# Substitutions in a nanobody designed against HPr

Target, the phosphocarrier protein HPr: MVEKNITIANPSGLHTRPAKRIVDVARAFASEITFIKEGRDGSAKNLLKLMKLGITLGNTITVRCEGEDESAALESISAALASLSE

Starting binder, a 120-residue nanobody: EVQLVESGGGLVQAGGSLRLSCAASGFTSSYQIYYWYRQAPGKEREWVAAINFIGNTEYADSVKGRFTISRDNSKNTVYLQMNSLKPEDTAVYYCNVLDILPGGSLDDYWGQGTQVTVSS

The site lies mainly on two HPr helices, one bearing Arg21, Asp24, Arg27 and Ala28, the other Ala72, Ser76, Ala79 and Ala80. Adjoining loops contribute Phe29 and Asp69. The nanobody covers this surface with its three binding loops, CDR1 to CDR3, and framework residues Tyr37 and Trp47. Numbering is sequential along each chain and follows no antibody scheme.

Every structure and binding effect described here is predicted by computation, not measured. Each mutant is made from and compared with the parent sequence, the best design up to that point, and its substitutions are discarded unless stated otherwise. Substituted residues always belong to the binder.

## Contacts across the three loops

The first mutant changes isoleucine 100 to alanine, shortening a CDR3 side chain that rests against HPr Ser76. With this substitution, the binder is predicted to hold the target less firmly. No reliable complex emerges, but a lone methyl group probably covers too little of the helix.

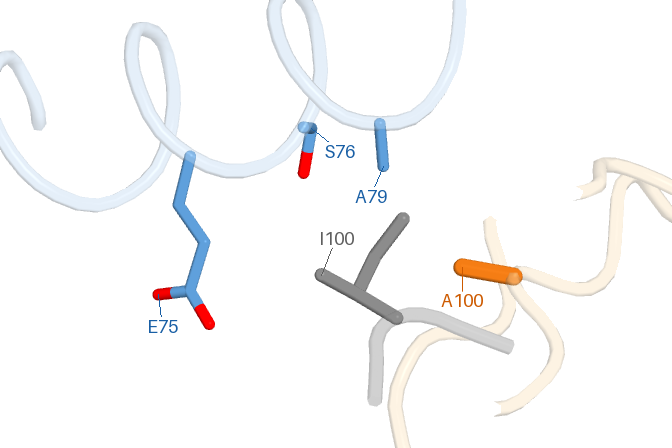
Isoleucine 100 to alanine beside HPr Glu75, Ser76 and Ala79, with the old side chain gray, the new one orange and target residues blue. These views use one predicted model apiece and draw its polar contacts as dashes; the discussion ignores those that don't recur across predictions.

Tyrosine 35 to tryptophan in CDR1 is paired with asparagine 52 to serine in CDR2. Tyr35 lies against HPr Asp24 and Ala28 and hydrogen-bonds to the Asp24 backbone, while Asn52 touches HPr Phe29 and bonds to Asp69 and the Ala28 backbone. Predicted affinity is reduced. The binding geometry is uncertain; tryptophan may crowd the helix, or serine may be too short to reach both bonding partners.

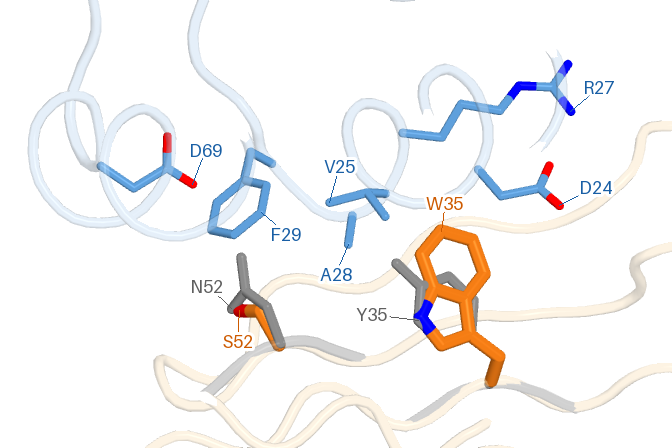
Tyrosine 35 to tryptophan and asparagine 52 to serine, overlaid on the parent pose near HPr Asp24, Ala28, Phe29 and Asp69.

The next mutant combines isoleucine 33 to serine, asparagine 52 to arginine and leucine 98 to tryptophan, one in each loop. Ile33 shares HPr Phe29 with Asn52, and Leu98 grazes HPr Arg21 and Val25. The mutant is expected to associate less readily than the parent sequence. It has no dependable placement, and either lost nonpolar contact or added bulk could be responsible.

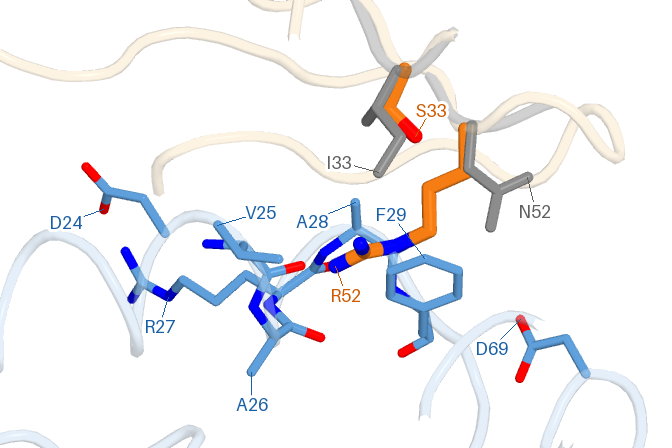
Asparagine 52 to arginine and isoleucine 33 to serine, overlaid on the parent pose near HPr Ala28, Phe29 and Asp69.

Asparagine 56 to isoleucine in CDR2 accompanies isoleucine 100 to leucine and leucine 106 to isoleucine in CDR3. Asn56 hydrogen-bonds to HPr Asp69, Ile100 meets HPr Ser76, and Leu106 covers HPr Ala79 and Ala80. Introducing the three decreases computed affinity. The new contacts are unresolved, so the loss of a polar group cannot be separated from altered branching in CDR3.

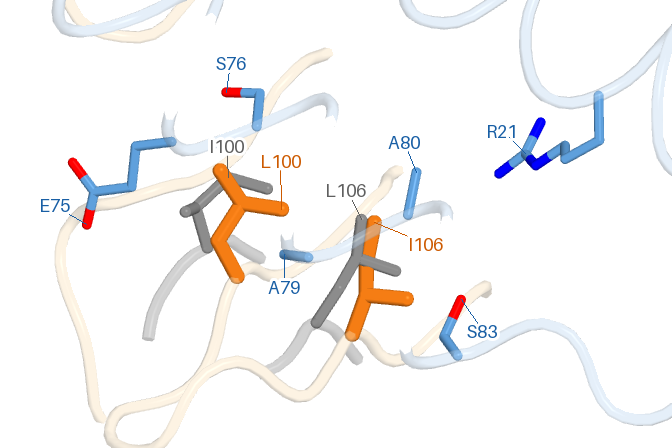
Leucine 106 to isoleucine and isoleucine 100 to leucine near HPr Ser76, Ala79, Ala80 and Ser83.

Serine 105 to tyrosine enlarges a CDR3 residue that only brushes HPr Ala79. Put simply, the modelled binder sticks less tightly. No trustworthy pose results, and the faint original contact does not explain the loss.

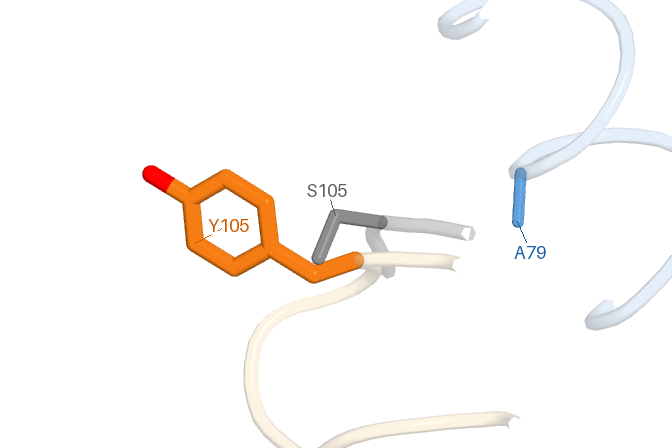
Serine 105 to tyrosine beside HPr Ala79.

Another mutant carries isoleucine 54 to valine, leucine 98 to methionine and glycine 104 to tyrosine. Ile54 in CDR2 sits against HPr Asp69 and Ala72; in CDR3, Leu98 skims HPr Arg21 and Val25, and Gly104 skims HPr Ala79. The combination seems unfavorable to predicted binding. Its geometry is unsettled, although replacing a flexible glycine could strain the loop.

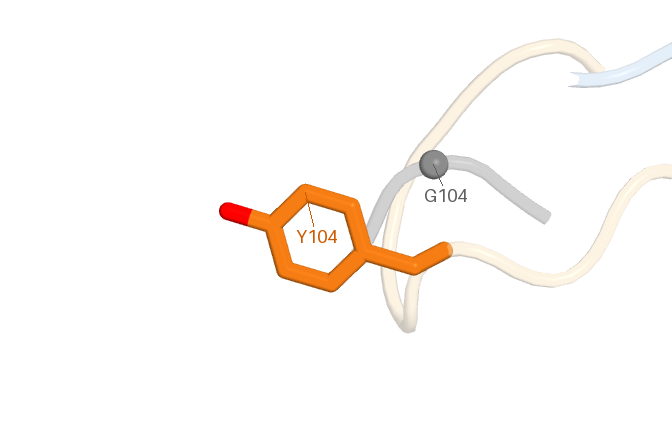
Glycine 104 to tyrosine, overlaid on the parent pose, with no HPr residue near enough to draw.

## CDR2 and the neighboring loops

Asparagine 56 to arginine replaces a hydrogen-bond partner of HPr Asp69 with a long, positively charged side chain. With it, the binder is predicted to hold the target more firmly, and this mutant becomes the parent sequence. Although its charge might suggest pairing with Asp69, Arg56 bonds to the backbone of HPr Arg27 and Ala28 and lies along Phe29 and Ala30. These gains apparently outweigh two losses: the contact of binder Ala50 with HPr Ala28, and the bond from binder Asn52 to HPr Asp69.

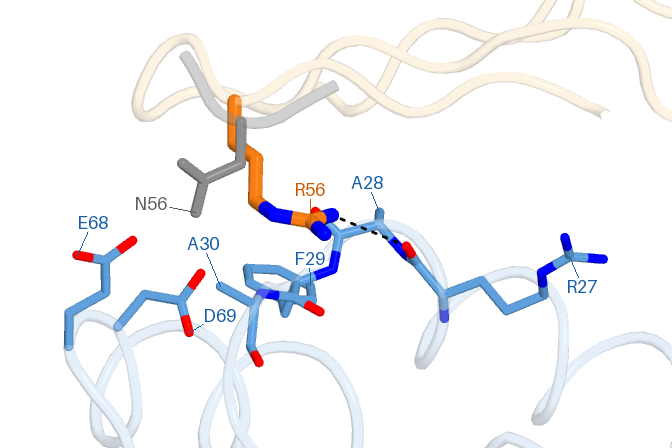
Asparagine 56 to arginine among HPr Arg27, Ala28, Phe29, Ala30 and Asp69.

Glutamate 58 to isoleucine alters a CDR2 residue now in marginal contact with HPr Arg27. Computed affinity is reduced. Ile58 settles against HPr Arg27 and Ala28, but binder Ile54 loses HPr Ala72 and binder Ile100 loses HPr Ala79. Closer contact with one helix may come at the expense of the other.

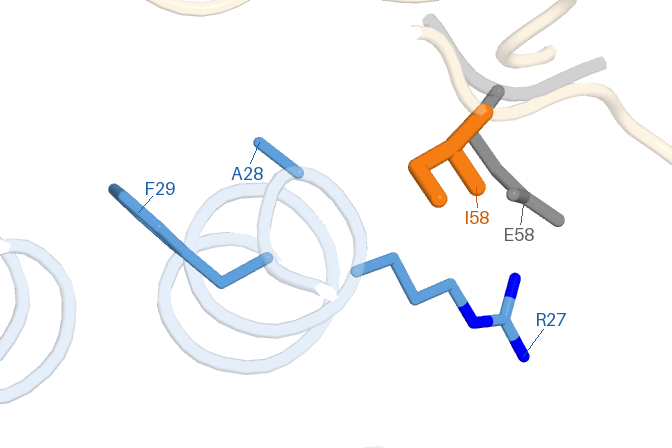
Glutamate 58 to isoleucine beside HPr Arg27, Ala28 and Phe29.

Tyrosine 34 to asparagine changes a CDR1 residue with no consistent target contact. The mutant is predicted to associate far less readily than the parent sequence and cannot be placed reliably. Contacts offer no explanation, though the ring may support the nanobody's own fold.

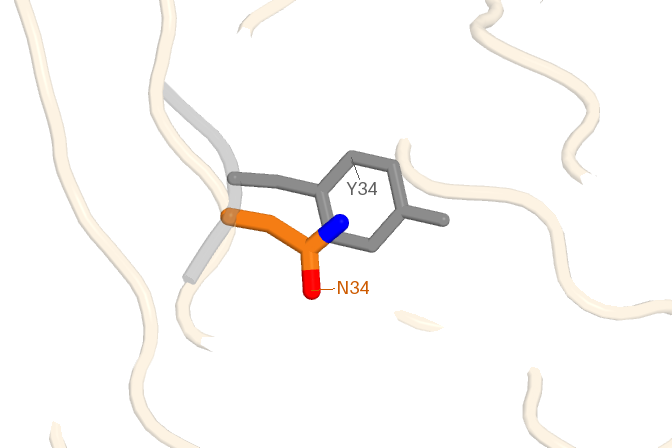
Tyrosine 34 to asparagine, with no HPr residue near enough to draw.

In CDR3, isoleucine 100 to valine joins serine 105 to asparagine and leucine 106 to isoleucine. Ile100 and Leu106 together cover HPr Ser76, Ala79, Ala80 and Ser83, with Ser105 at the margin. Introducing these substitutions greatly decreases predicted affinity. No clear pose emerges, but a surface of such small residues may demand closely matched side-chain shapes.

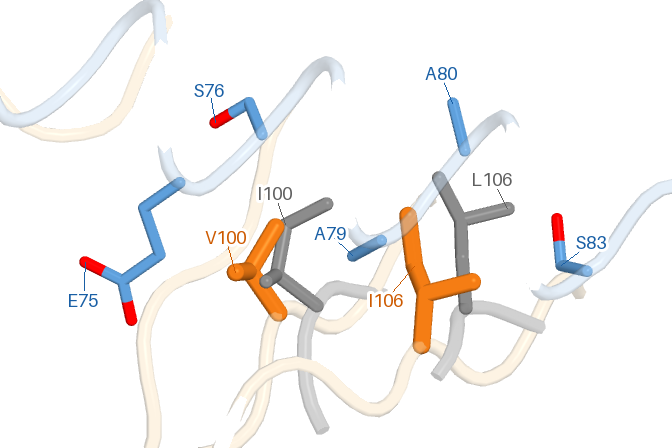
Leucine 106 to isoleucine and isoleucine 100 to valine along HPr Ser76, Ala79, Ala80 and Ser83.

Phenylalanine 53 to leucine removes a CDR2 ring that contacts HPr Phe29 and Ala72. In short, the binder is expected to stick much less tightly. The complex is poorly defined; leucine probably cannot fill the space the ring occupies in the parent's orientation.

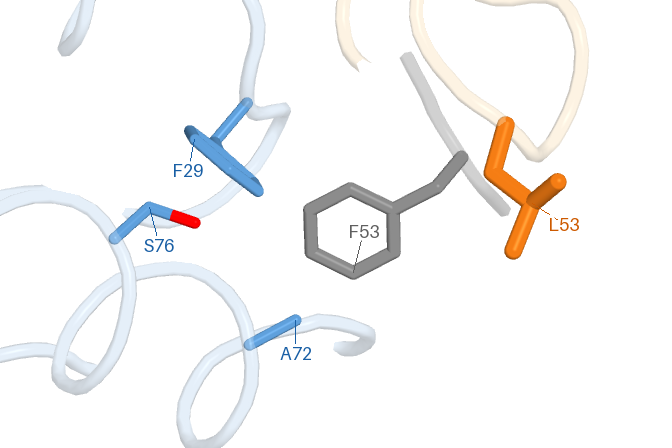
Phenylalanine 53 to leucine near HPr Phe29, Ala72 and Ser76.

Isoleucine 54 to tryptophan, arginine 56 to methionine and glycine 104 to leucine are tested together. Ile54 touches HPr Ala72, Arg56 bonds to the target backbone, and Gly104 grazes HPr Ser78, Ala79 and Ala82. The set appears strongly unfavorable to modelled binding. Without a credible pose, the added bulk and methionine's inability to donate hydrogen bonds both remain possible causes.

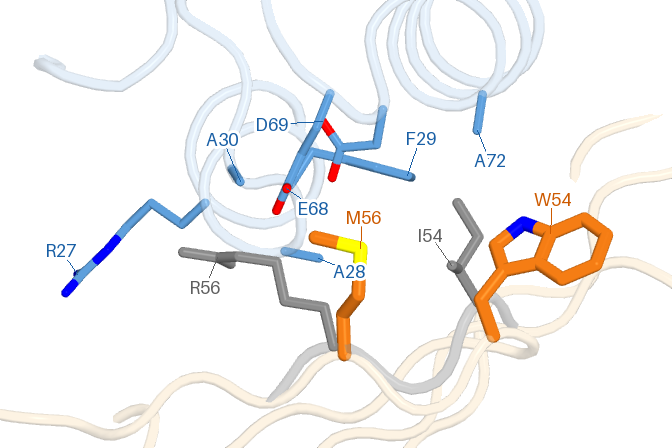
Arginine 56 to methionine and isoleucine 54 to tryptophan, overlaid on the parent pose near HPr Arg27, Ala28, Phe29 and Ala72.

A mutant confined to CDR2 changes asparagine 52 to threonine, phenylalanine 53 to valine and arginine 56 to phenylalanine. Between them, the old residues bond to the backbone of HPr Arg27 and Ala28 and contact Phe29, Ala30 and Ala72. With all three replaced, the binder is predicted to hold the target about as firmly, and the parent sequence is retained. The pose differs, however. Thr52 bonds to the HPr Arg27 backbone and touches Arg27 and Ala28, Phe56 lies against HPr Arg27 and Lys45, and Val53 just reaches HPr Ala28. This rearrangement may be why losing the ring at position 53 is tolerated here.

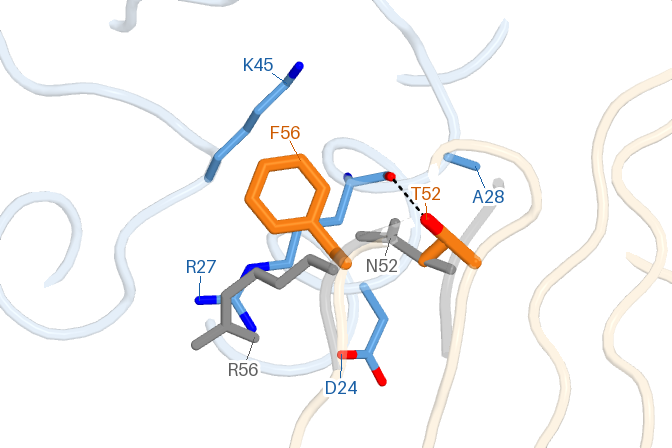
Arginine 56 to phenylalanine and asparagine 52 to threonine near HPr Arg27, Ala28 and Lys45, with the parent overlaid on the new pose.

## CDR3 against the two helices

Aspartate 108 to glutamate lengthens the CDR3 side chain that forms a salt bridge with HPr Arg21. Predicted affinity is reduced. Glu108 keeps the bridge, so the contacts do not account for the decline; the extra flexibility may carry a cost.

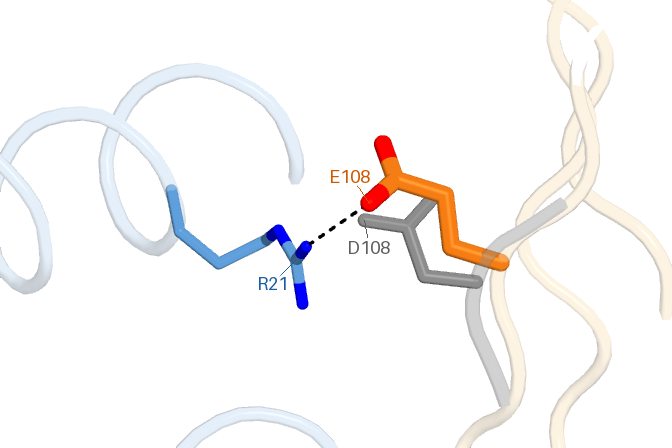
Aspartate 108 to glutamate beside HPr Arg21.

Serine 105 to proline is combined with leucine 106 to aspartate. Ser105 lightly touches HPr Ala79, and Leu106 covers HPr Ala79, Ala80 and Ser83. The mutant is computed to associate far less readily. Its placement is uncertain, but burying a charge against alanines is likely costly, and proline may distort the loop.

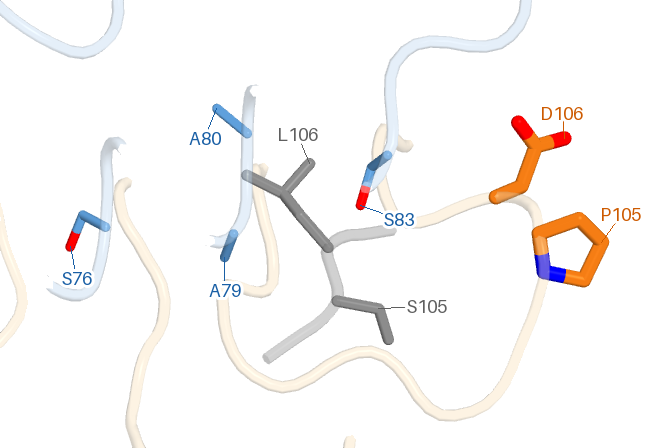
Leucine 106 to aspartate and serine 105 to proline, overlaid on the parent pose near HPr Ala79, Ala80 and Ser83.

Glutamate 58 to aspartate comes with leucine 106 to lysine, altering the slight contact with HPr Arg27 and the same alanine-rich patch. Introducing the pair sharply decreases predicted affinity, again without a dependable structure. This is consistent with position 106 disfavoring either charge, although neither charged residue is tested alone.

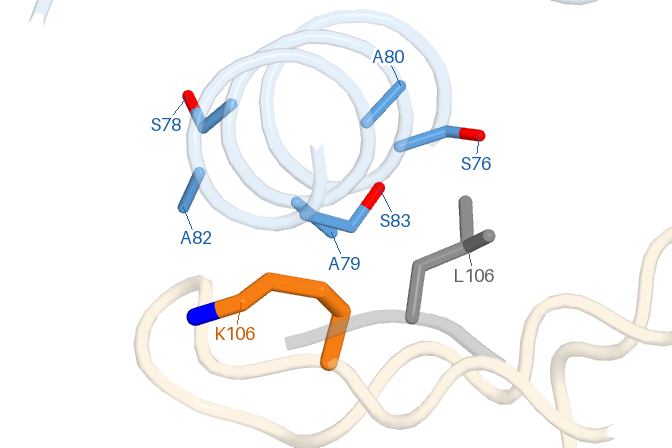
Leucine 106 to lysine near HPr Ala79, Ala80 and Ser83.

Aspartate 108 to leucine replaces the salt-bridge partner of HPr Arg21 with a nonpolar residue. Put simply, the modelled binder sticks far less tightly. No firm geometry emerges, but the loss exceeds that with glutamate, suggesting that the negative charge matters.

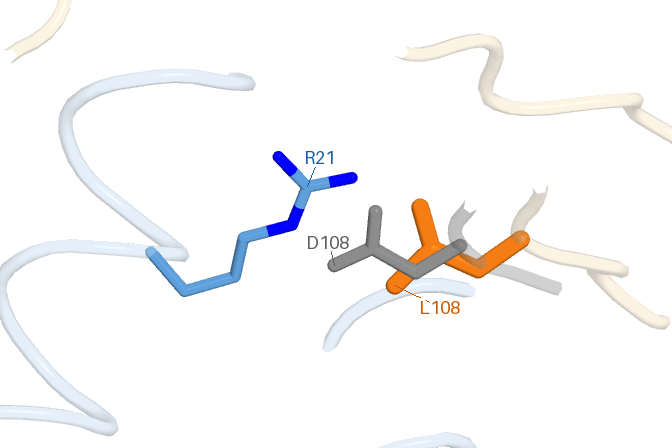
Aspartate 108 to leucine beside HPr Arg21.

## CDR1 and the interface rim

Tyrosine 31 to lysine in CDR1 accompanies isoleucine 54 to valine and serine 105 to threonine. Tyr31 has no persistent target contact, Ile54 rests on HPr Ala72, and Ser105 brushes HPr Ala79. The combination seems strongly favorable to predicted binding and becomes the parent sequence. Lys31 lies against HPr Glu75 and forms a salt bridge with it, and binder Ile100 gains contact with the same glutamate. Val54 only skims HPr Asp69 and Ala72, as Thr105 does HPr Ala79, Ala82 and Ser83. The new charge pair is a plausible contributor, but no mutant isolates it.

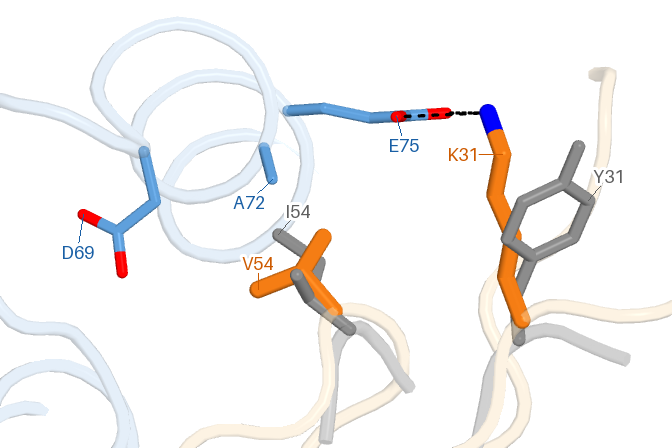
Isoleucine 54 to valine and tyrosine 31 to lysine near HPr Asp69, Ala72 and Glu75.

Tyrosine 35 to isoleucine is paired with arginine 56 to asparagine, a return to the starting residue. Tyr35 contacts HPr Asp24 and bonds to its backbone, while Arg56 in this parent lies against HPr Phe29 and Ala30. With both substitutions, the binder is predicted to hold the target much more firmly, and both are kept. Ile35 hardly reaches HPr Asp24, but binder Trp47 now bonds to that residue's backbone. Asn56 contacts HPr Glu68 and Asp69, binder Asn52 and Asn56 both bond to Asp69, and binder Val54 closes onto HPr Ala72. A smaller residue at position 35 may let the binder reseat, and the preferred residue at 56 probably depends on its surroundings. The two effects are not separated.

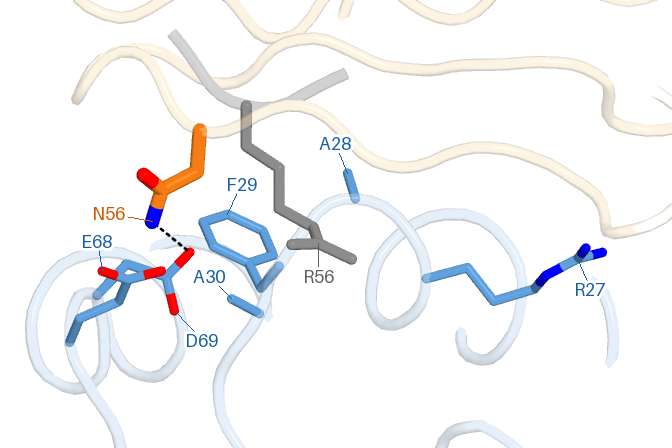
Arginine 56 to asparagine among HPr Phe29, Ala30, Glu68 and Asp69.

## The complete interface

The best design overall is: EVQLVESGGGLVQAGGSLRLSCAASGFTSSKQIYIWYRQAPGKEREWVAAINFVGNTEYADSVKGRFTISRDNSKNTVYLQMNSLKPEDTAVYYCNVLDILPGGTLDDYWGQGTQVTVSS

It differs from the start by tyrosine 31 to lysine, tyrosine 35 to isoleucine, isoleucine 54 to valine and serine 105 to threonine. Its predicted binding is far better, and its interface is modelled with confidence.

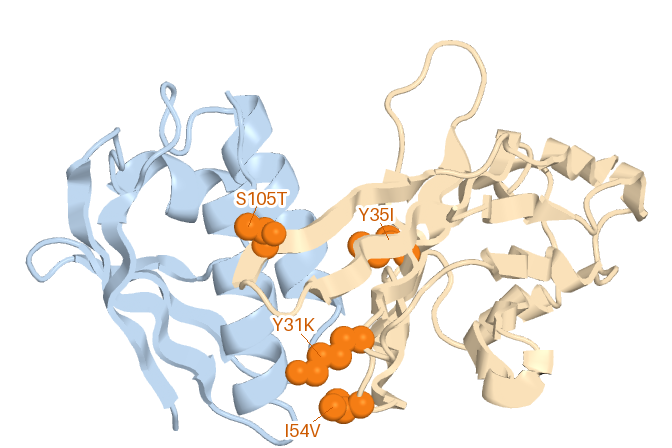
The whole final complex, with HPr pale blue, the binder pale orange and side chains that differ from the start as orange spheres.

The predictions favor a binder that combines closely fitted nonpolar contacts with partners for HPr's charged residues. Binder Ile33 covers HPr Phe29, Phe53 and Val54 cover HPr Ala72, and Ile100 and Leu106 follow the target helix from Glu75 to Ser83. A positive side chain at binder position 31 pairs with HPr Glu75, and a short acidic one at 108 pairs with HPr Arg21. Framework Tyr37 and Trp47 supply hydrogen bonds to HPr Asp24, and the amides at 52 and 56 supply them to HPr Asp69. Arginine is favored at 56 in the starting background, whereas the best design pairs asparagine there with isoleucine at 35.

The predictions disfavor alanine at binder position 100, leucine at 53, isoleucine at 58, tyrosine at 105, and a longer or uncharged residue at 108. They also favor keeping Tyr34 despite its lack of steady target contact. Combined substitutions argue, less directly, against charge or altered branching at 106 and bulk at 104.